Designing a minibinder against a Prevotella DUF2461 protein

A phenylalanine, following two tyrosines along a strand, is the landmark of this site on the target, a DUF2461 domain-containing protein from Prevotella. All structures and binding outcomes here are computed, and none has been measured.

The target sequence is: MKEILNFLRDLEKNNNRVWFNTNKERYQKVLKKWNAFCESLITEIGRFDADIAPLTIKDCTYRIYRDTRFSKDKSPYKTHFGVFMAGGGKKSMHAGYYFHIGTGNDQEYPHAHMLASGKYC

The starting 68-residue binder is: MSFLLKLVVDLFKLAVEIAEELKKEGKPARVEFNVKVNEETKKYTVNSEEPDKEDDLHLKIIVPLPDN

A model of the two together, with the target as the first chain:
């Protein structure tokens, strides 16, 4: 997990397209580690919550690109990784389990690292 | 299973248990816990007032609203 956080801290200091593209291989290695952790989370949560068991990484994870259309901060990349595990996938209206790791300075997620919520039936 | 993975899974299980108890009692819908985690020492503390350490990872547990 330290390798992921170190990347996000460096990205926060260098949040521009030139730096990100220069460091693309490092990003891909970090993303692979994040995705592996999320797969393990989905599996383990699926052991006690049947609605989570069939989910895939695609159903639960987000892209690193920011939507800056309505933000004064035009930095192109998120400085966090997040996973939302909810029945029917991340875009469902169901409550779920959210885990987040980041620097704490992302305007969309001002908290550094967070874990939220159980499931409602 | 790694230390961090086990901790996060255990915290989600705890959050589910807390949510069920709050639902039974009709209590406030939102409870937050702060958990400081040191991956190197494999130690954690809940709602500590101690100063943060450079190596600390901070987790926040949010217990959801009852849906009734």
């Amino acid at each position: 997990m330290k390798e992921i956080l170190n990347f996000l801290r460096d990205l926060e200091k260098n949040n521009n397209r030139v730096w990100f593209n220069t460091n693309k291989e490092r990003y891909q290695k970090v993303l692979k580690k994040w995705n592996a952790f999320c797969e393990s989370l989905i599996t383990e949560i699926g052991r006690f919550d049947a609605d989570i068991a069939p989910l895939t990484i695609k159903d639960c994870t987000y892209r690193i690109y920011r939507d800056t259309r309505f933000s004064k901060d035009k930095s192109p990349y998120k400085t966090h990784f997040g996973v939302f595990m909810a029945g029917g996938g991340k875009k469902s209206m169901h409550a779920g389990y959210y885990f987040h790791i980041g620097t704490g300075n992302d305007q969309e997620y001002p908290h550094a690292h967070m874990l939220a919520s159980g499931k409602y039936c | 299973m790694s230390f961090l993975l086990k901790l996060v899974v255990d915290l989600f299980k705890l959050a589910v248990e807390i949510a069920e108890e709050l639902k039974k009692e009709g209590k406030p819908a939102r409870v937050e816990f702060n958990v400081k985690v040191n991956e190197e020492t494999k130690k954690y503390t809940v709602n500590s007032e101690e100063p943060d350490k450079e190596d600390d990872l901070h987790l926040k547990i949010i217990v959801p609203l009852p849906d009734n």

That phenylalanine is target F99, which initially meets V8 and F12 from the binder's first helix and L59 from its third strand. Each mutant is built on the best design so far, the incumbent, and compared with it.

The first mutant is V9→P + L57→K. Binder V9 rests against target E44, and binder L57, on the third strand, against target I101. On this prediction, the pair would make binding far weaker. No reliable pose emerges, so I can only suspect that proline disrupts the helix, that lysine suits a greasy contact poorly, or both.

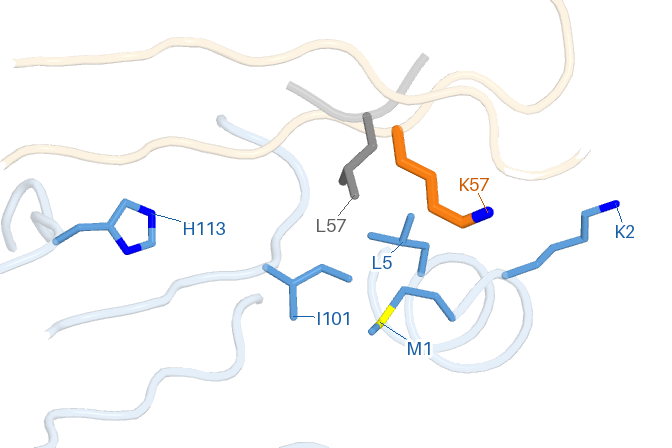
L57→K near target L5, I101 and H113, with the old side chain gray, the new one orange and target residues blue. These views use one predicted model apiece and draw its polar contacts as dashes; the text counts only contacts that most of the models share.

In E39→I + I61→M, the binder's loop glutamate only grazes target M1, and its strand isoleucine has no lasting partner. Introduce both and you get a large improvement in predicted binding, making this the incumbent. I39 still just brushes target M1, while M61 reaches target A116 and S117. The binder shifts, bringing its L4 and V37 onto target M114. Added nonpolar packing probably helps, though this mutant cannot apportion the credit.

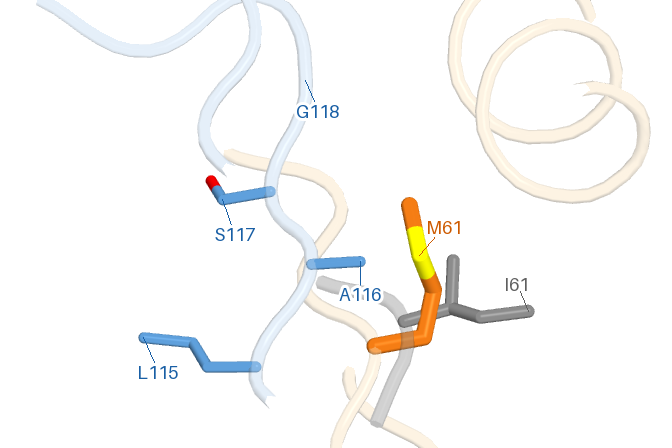
I61→M beside target L115, A116, S117 and G118.

L57→D changes a leucine that now lies against target L5, H113 and M114. What it produces in the model is much weaker binding. The aspartate forms a salt bridge with target R9 in a different pose, which apparently cannot repay the loss of leucine's hydrophobic packing.

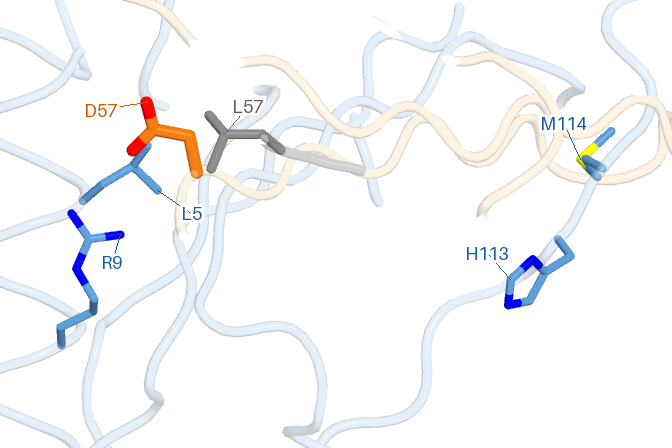
L57→D with target L5, R9, H113 and M114.

L4→I + L57→N alters the same leucine along with a helix residue touching target M1, F37 and M114. The pair is predicted to impair binding severely. I4 loses target M114, N57 hardly reaches target L5, and binder H58 gives up its backbone hydrogen bond to target H113. Even neutral polarity may be unwelcome at 57, although the branched isoleucine could share the blame.

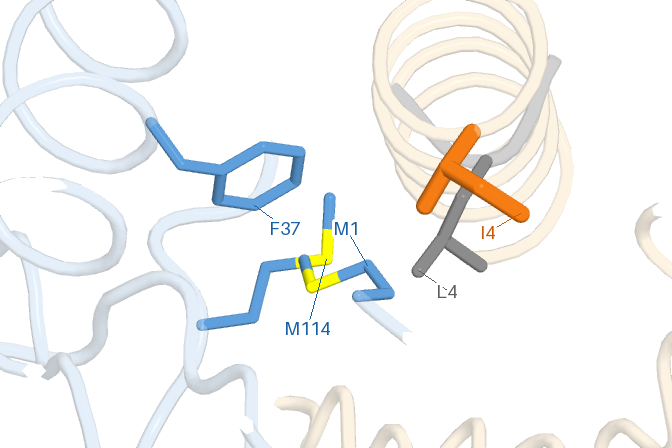
L4→I with target M1, F37 and M114.

I39→E restores the original glutamate where isoleucine skims target M1, leaving M61 in place. For this substitution, computed binding is far lower. Glutamate packs against target M1 and hydrogen-bonds to its backbone, but the pose moves, and binder L4 and V37 leave target M114. So I39 matters in its own right, perhaps by influencing how the whole binder sits.

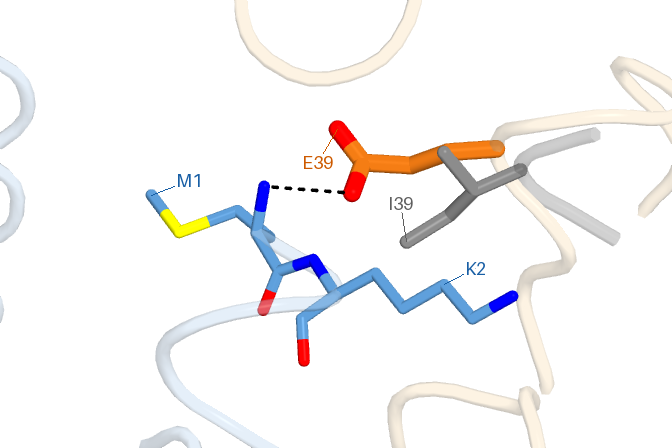
I39→E beside target M1 and K2.

P64→I replaces a third-strand proline lying against target G118 and Y120. Once it is made, the binder is expected to grip more tightly than the incumbent, and it takes over. In a shifted pose, I64 contacts target A95, M114, L115 and G118 and makes a backbone hydrogen bond with G96, while binder R30 bonds to the backbone of target L115 and A116. Proline lacks an amide hydrogen, so isoleucine plausibly extends strand pairing as well as adding packing.

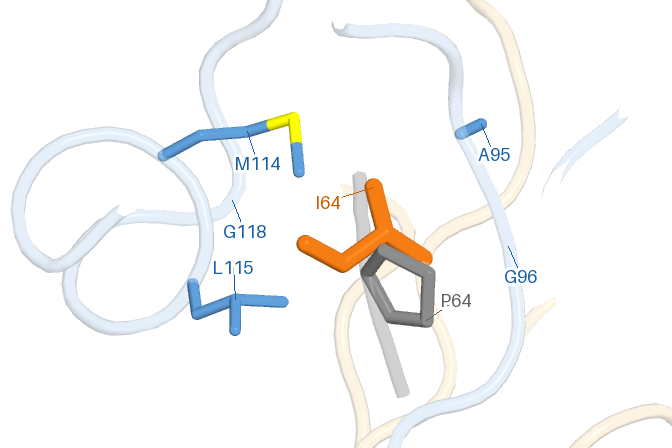
P64→I, with the old binder laid onto the new pose, among target A95, G96, M114, L115 and G118.

I39→E comes up again on this new background, where the isoleucine rests on target M1 and K2. The prediction is that it would weaken binding. Glutamate makes only glancing contact with target M1, and binder R30 loses its backbone bonds as the pose slides. Despite the nearby lysine, nonpolar contact seems more useful here than negative charge.

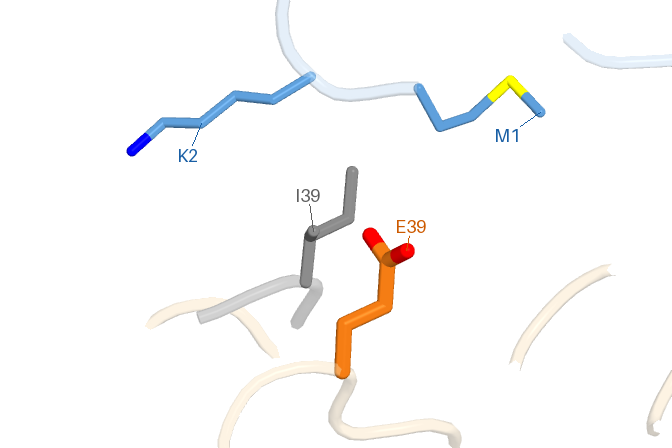
I39→E with target M1 and K2.

A29→P affects a binder loop residue with no consistent target contact. Put it in and predicted binding hardly shifts, so the incumbent stays. Proline finds no partner either, and the loop presumably accommodates its restricted backbone.

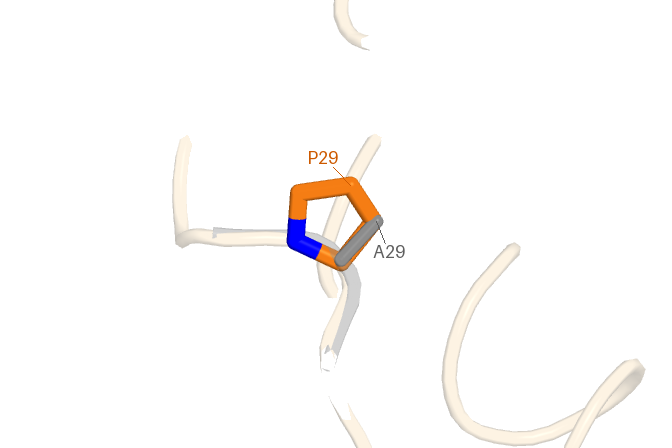
A29→P, with no target residue close enough to draw.

In L57→I + L59→N, the first leucine touches target L5 and I101, and the second target F99 and I101. The modelled result is much weaker binding. I57 keeps its partners, but N59 loses target I101, and binder I64 slips off target M114 and G118. I suspect the polar amide against a hydrophobic surface, though neither substitution is tested alone.

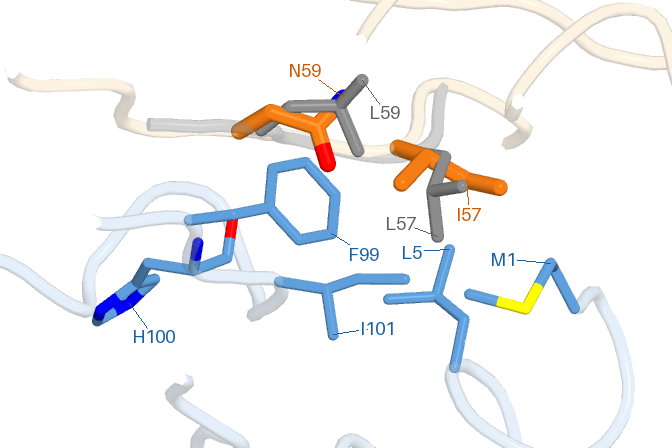
L57→I + L59→N near target L5, F99, H100 and I101.

L5→R + P66→K replaces a binder helix leucine contacting target F37, S40 and L41, and a loop proline contacting target A95. This pair impairs predicted binding. K66 gains a salt bridge to target D51 and leans on Y120, but R5 retains only target F37. Lost packing under the helix may outweigh the new charge pair.

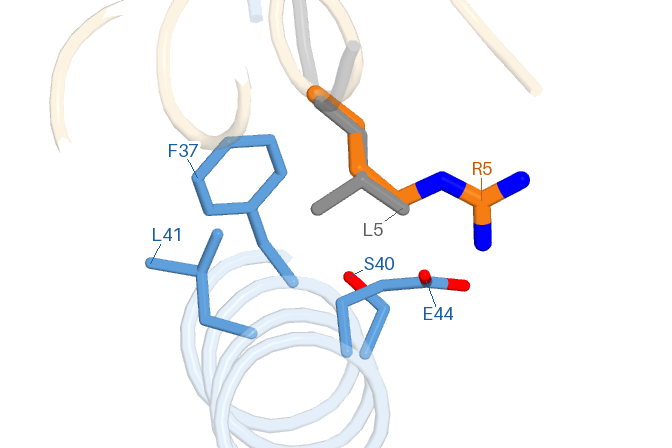
L5→R facing target F37, S40, L41 and E44.

V63→E + L65→S involves a binder valine set against target Y97 and a leucine that just brushes target A95. For these substitutions, computed binding is much lower. Both new side chains merely skim the target, and in the shifted pose binder F12 leaves target L41 and F99. Losing valine's nonpolar contact with the tyrosine is a likely cause, though serine may contribute.

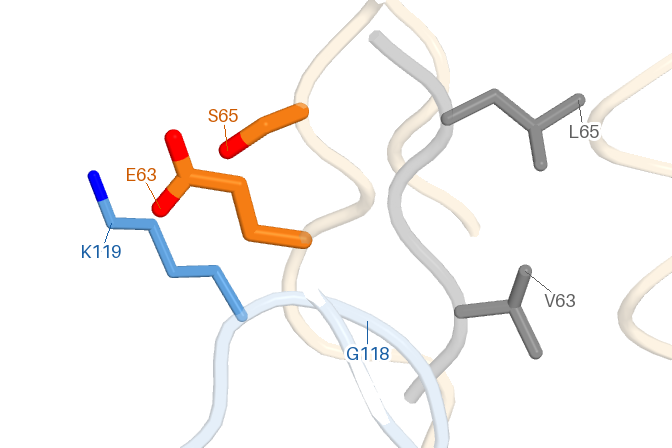
V63→E + L65→S, with the old binder laid onto the new pose, near target G118 and K119.

I64→T + P66→I changes the isoleucine nestled among target A95, M114, L115 and G118, and the proline on target A95. With both made, the binder is expected to hold far more loosely than the incumbent. T64 keeps no stable contact, even the bond to target G96, and I66 only grazes target C121. Threonine has an amide hydrogen too, so that alone seems insufficient; a larger hydrophobic side chain may hold the strand in place.

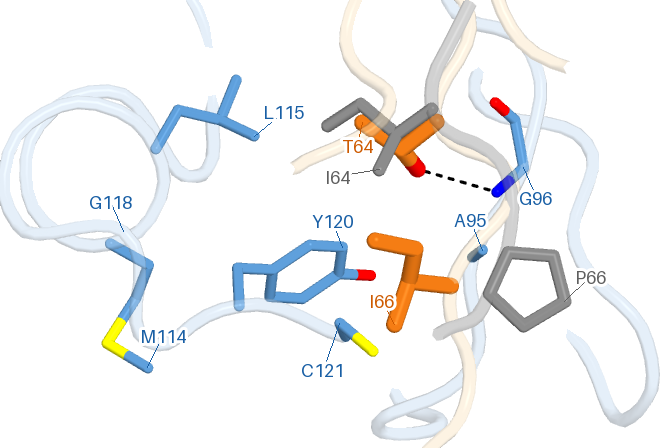
I64→T + P66→I near target A95, G96, M114, L115 and C121.

L57→M keeps a hydrophobic residue where leucine meets target L5 and I101. On this prediction, it would make binding weaker. Methionine settles against target H113 instead, the pose shifts, and binder R30 loses its backbone bonds. The position appears to care about shape as well as greasiness.

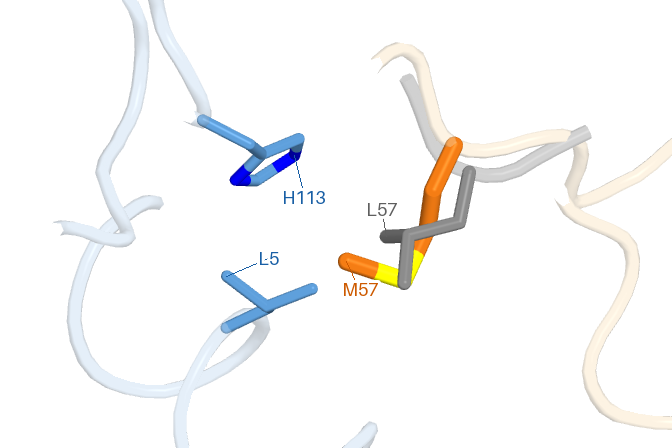
L57→M, with the old binder laid onto the new pose, beside target L5 and H113.

I64→Y puts an aromatic ring where isoleucine pairs with target G96 and touches A95, M114, L115 and G118. What you get is a steep decline in predicted binding. Tyrosine bonds through its backbone to target S117 instead and lies against G118 and Y120, while binder F12 loses target M85 and F99. The ring is probably too bulky for isoleucine's niche.

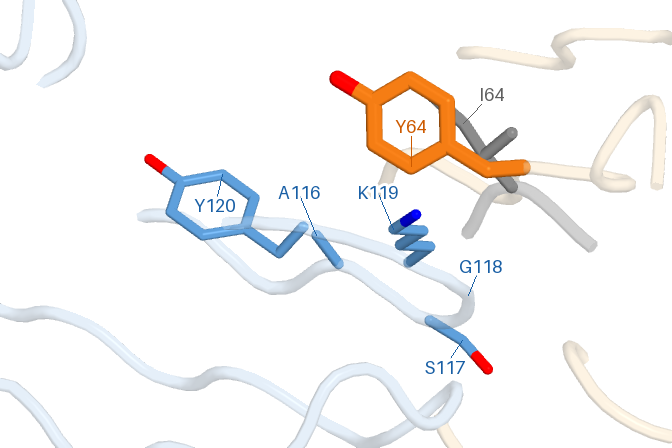
I64→Y, with the old binder laid onto the new pose, near target S117, G118 and Y120.

E40→W + K60→S removes two binder charges. E40 forms a salt bridge with target K2, while K60 pairs with the backbone of target H100, contacts H100 and Y109, and hydrogen-bonds to Q107. Together the substitutions produce much weaker modelled binding. W40 simply leans on target K2, and S60 keeps most contacts but bonds to target Y109 in place of Q107. The lost salt bridge or lysine's lost reach could be responsible.

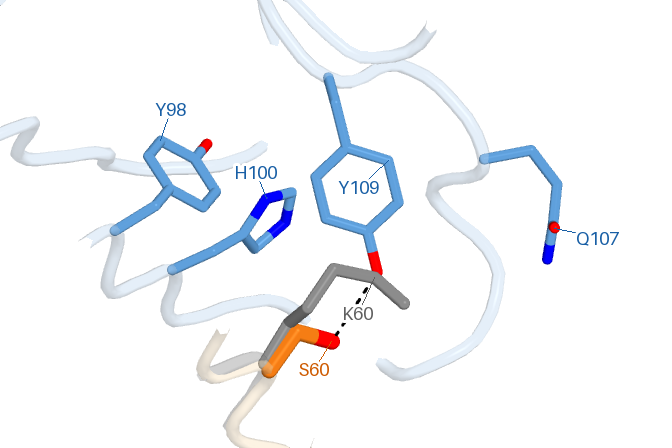
K60→S with target Y98, H100, Q107 and Y109.

V8→M lengthens a binder helix residue seated on target L41 and F99. It is worth a look because it sharply impairs predicted binding. Methionine keeps both partners and adds target F37, yet binder R30 loses target A116 and G118. The local contacts do not explain the drop, though extra bulk might unsettle the fit further along.

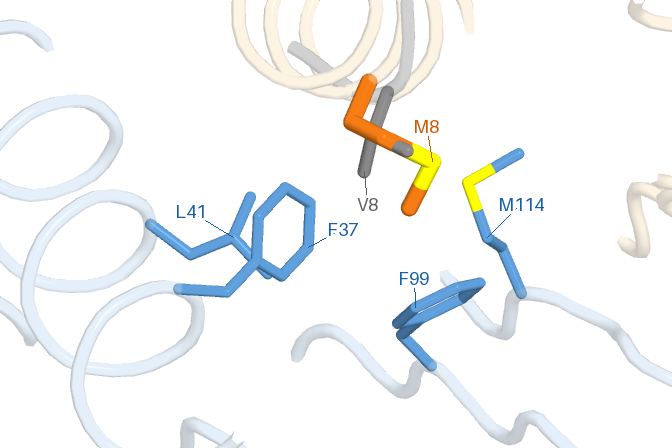
V8→M among target F37, L41, F99 and M114.

H58→Q alters a binder strand residue that pairs with the backbone of target G102 and touches T103 and G104. Computed binding is about steady, and the incumbent is kept. Glutamine preserves all these contacts, suggesting that the backbone matters more here than the ring.

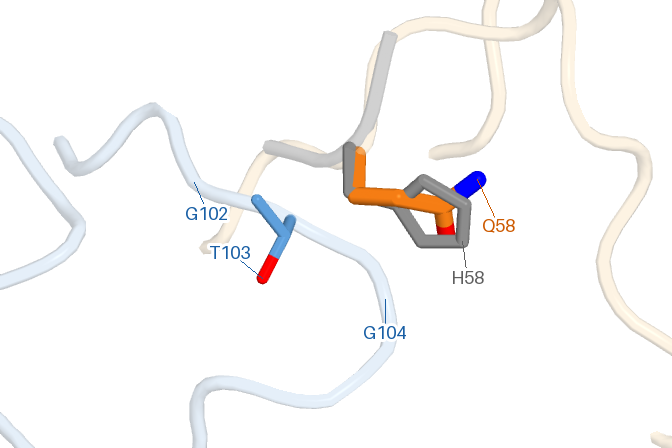
H58→Q beside target G102, T103 and G104.

The best design overall carries E39→I + I61→M + P64→I. It is predicted to bind far better than the start, with a confidently modelled interface.

Its sequence is: MSFLLKLVVDLFKLAVEIAEELKKEGKPARVEFNVKVNIETKKYTVNSEEPDKEDDLHLKMIVILPDN

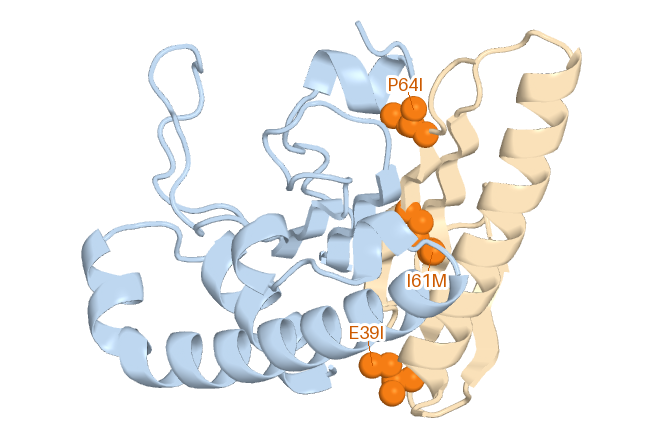
The final complex, with the target pale blue, the binder pale orange and the side chains from E39→I + I61→M + P64→I as orange spheres.

What the predictions favor against this target is a hydrophobic helix face beside a paired strand. On the helix, binder L4, L5, V8 and F12 cover the surface around target F37, L41, Y97 and F99, with compact valine preferred to methionine at 8. On the strand, binder positions 58, 60, 62 and 64 pair with the backbone of target G102, H100, Y98 and G96. Leucine is favored at binder position 57 and isoleucine at 64 and 39, while 58 accepts histidine or glutamine. Binder R30's bonds to the target backbone often vanish in poorer mutants, although R30 itself is never varied.

With less certainty, since the evidence comes from paired substitutions, the models favor nonpolar side chains at binder positions 5, 59, 61 and 63, and keeping E40 and K60. They argue against polar or charged groups on the hydrophobic contacts, proline or a bulky ring at 64, and probably proline within the helix. In these predictions, a new salt bridge or hydrogen bond is a poor trade for well-fitted nonpolar packing.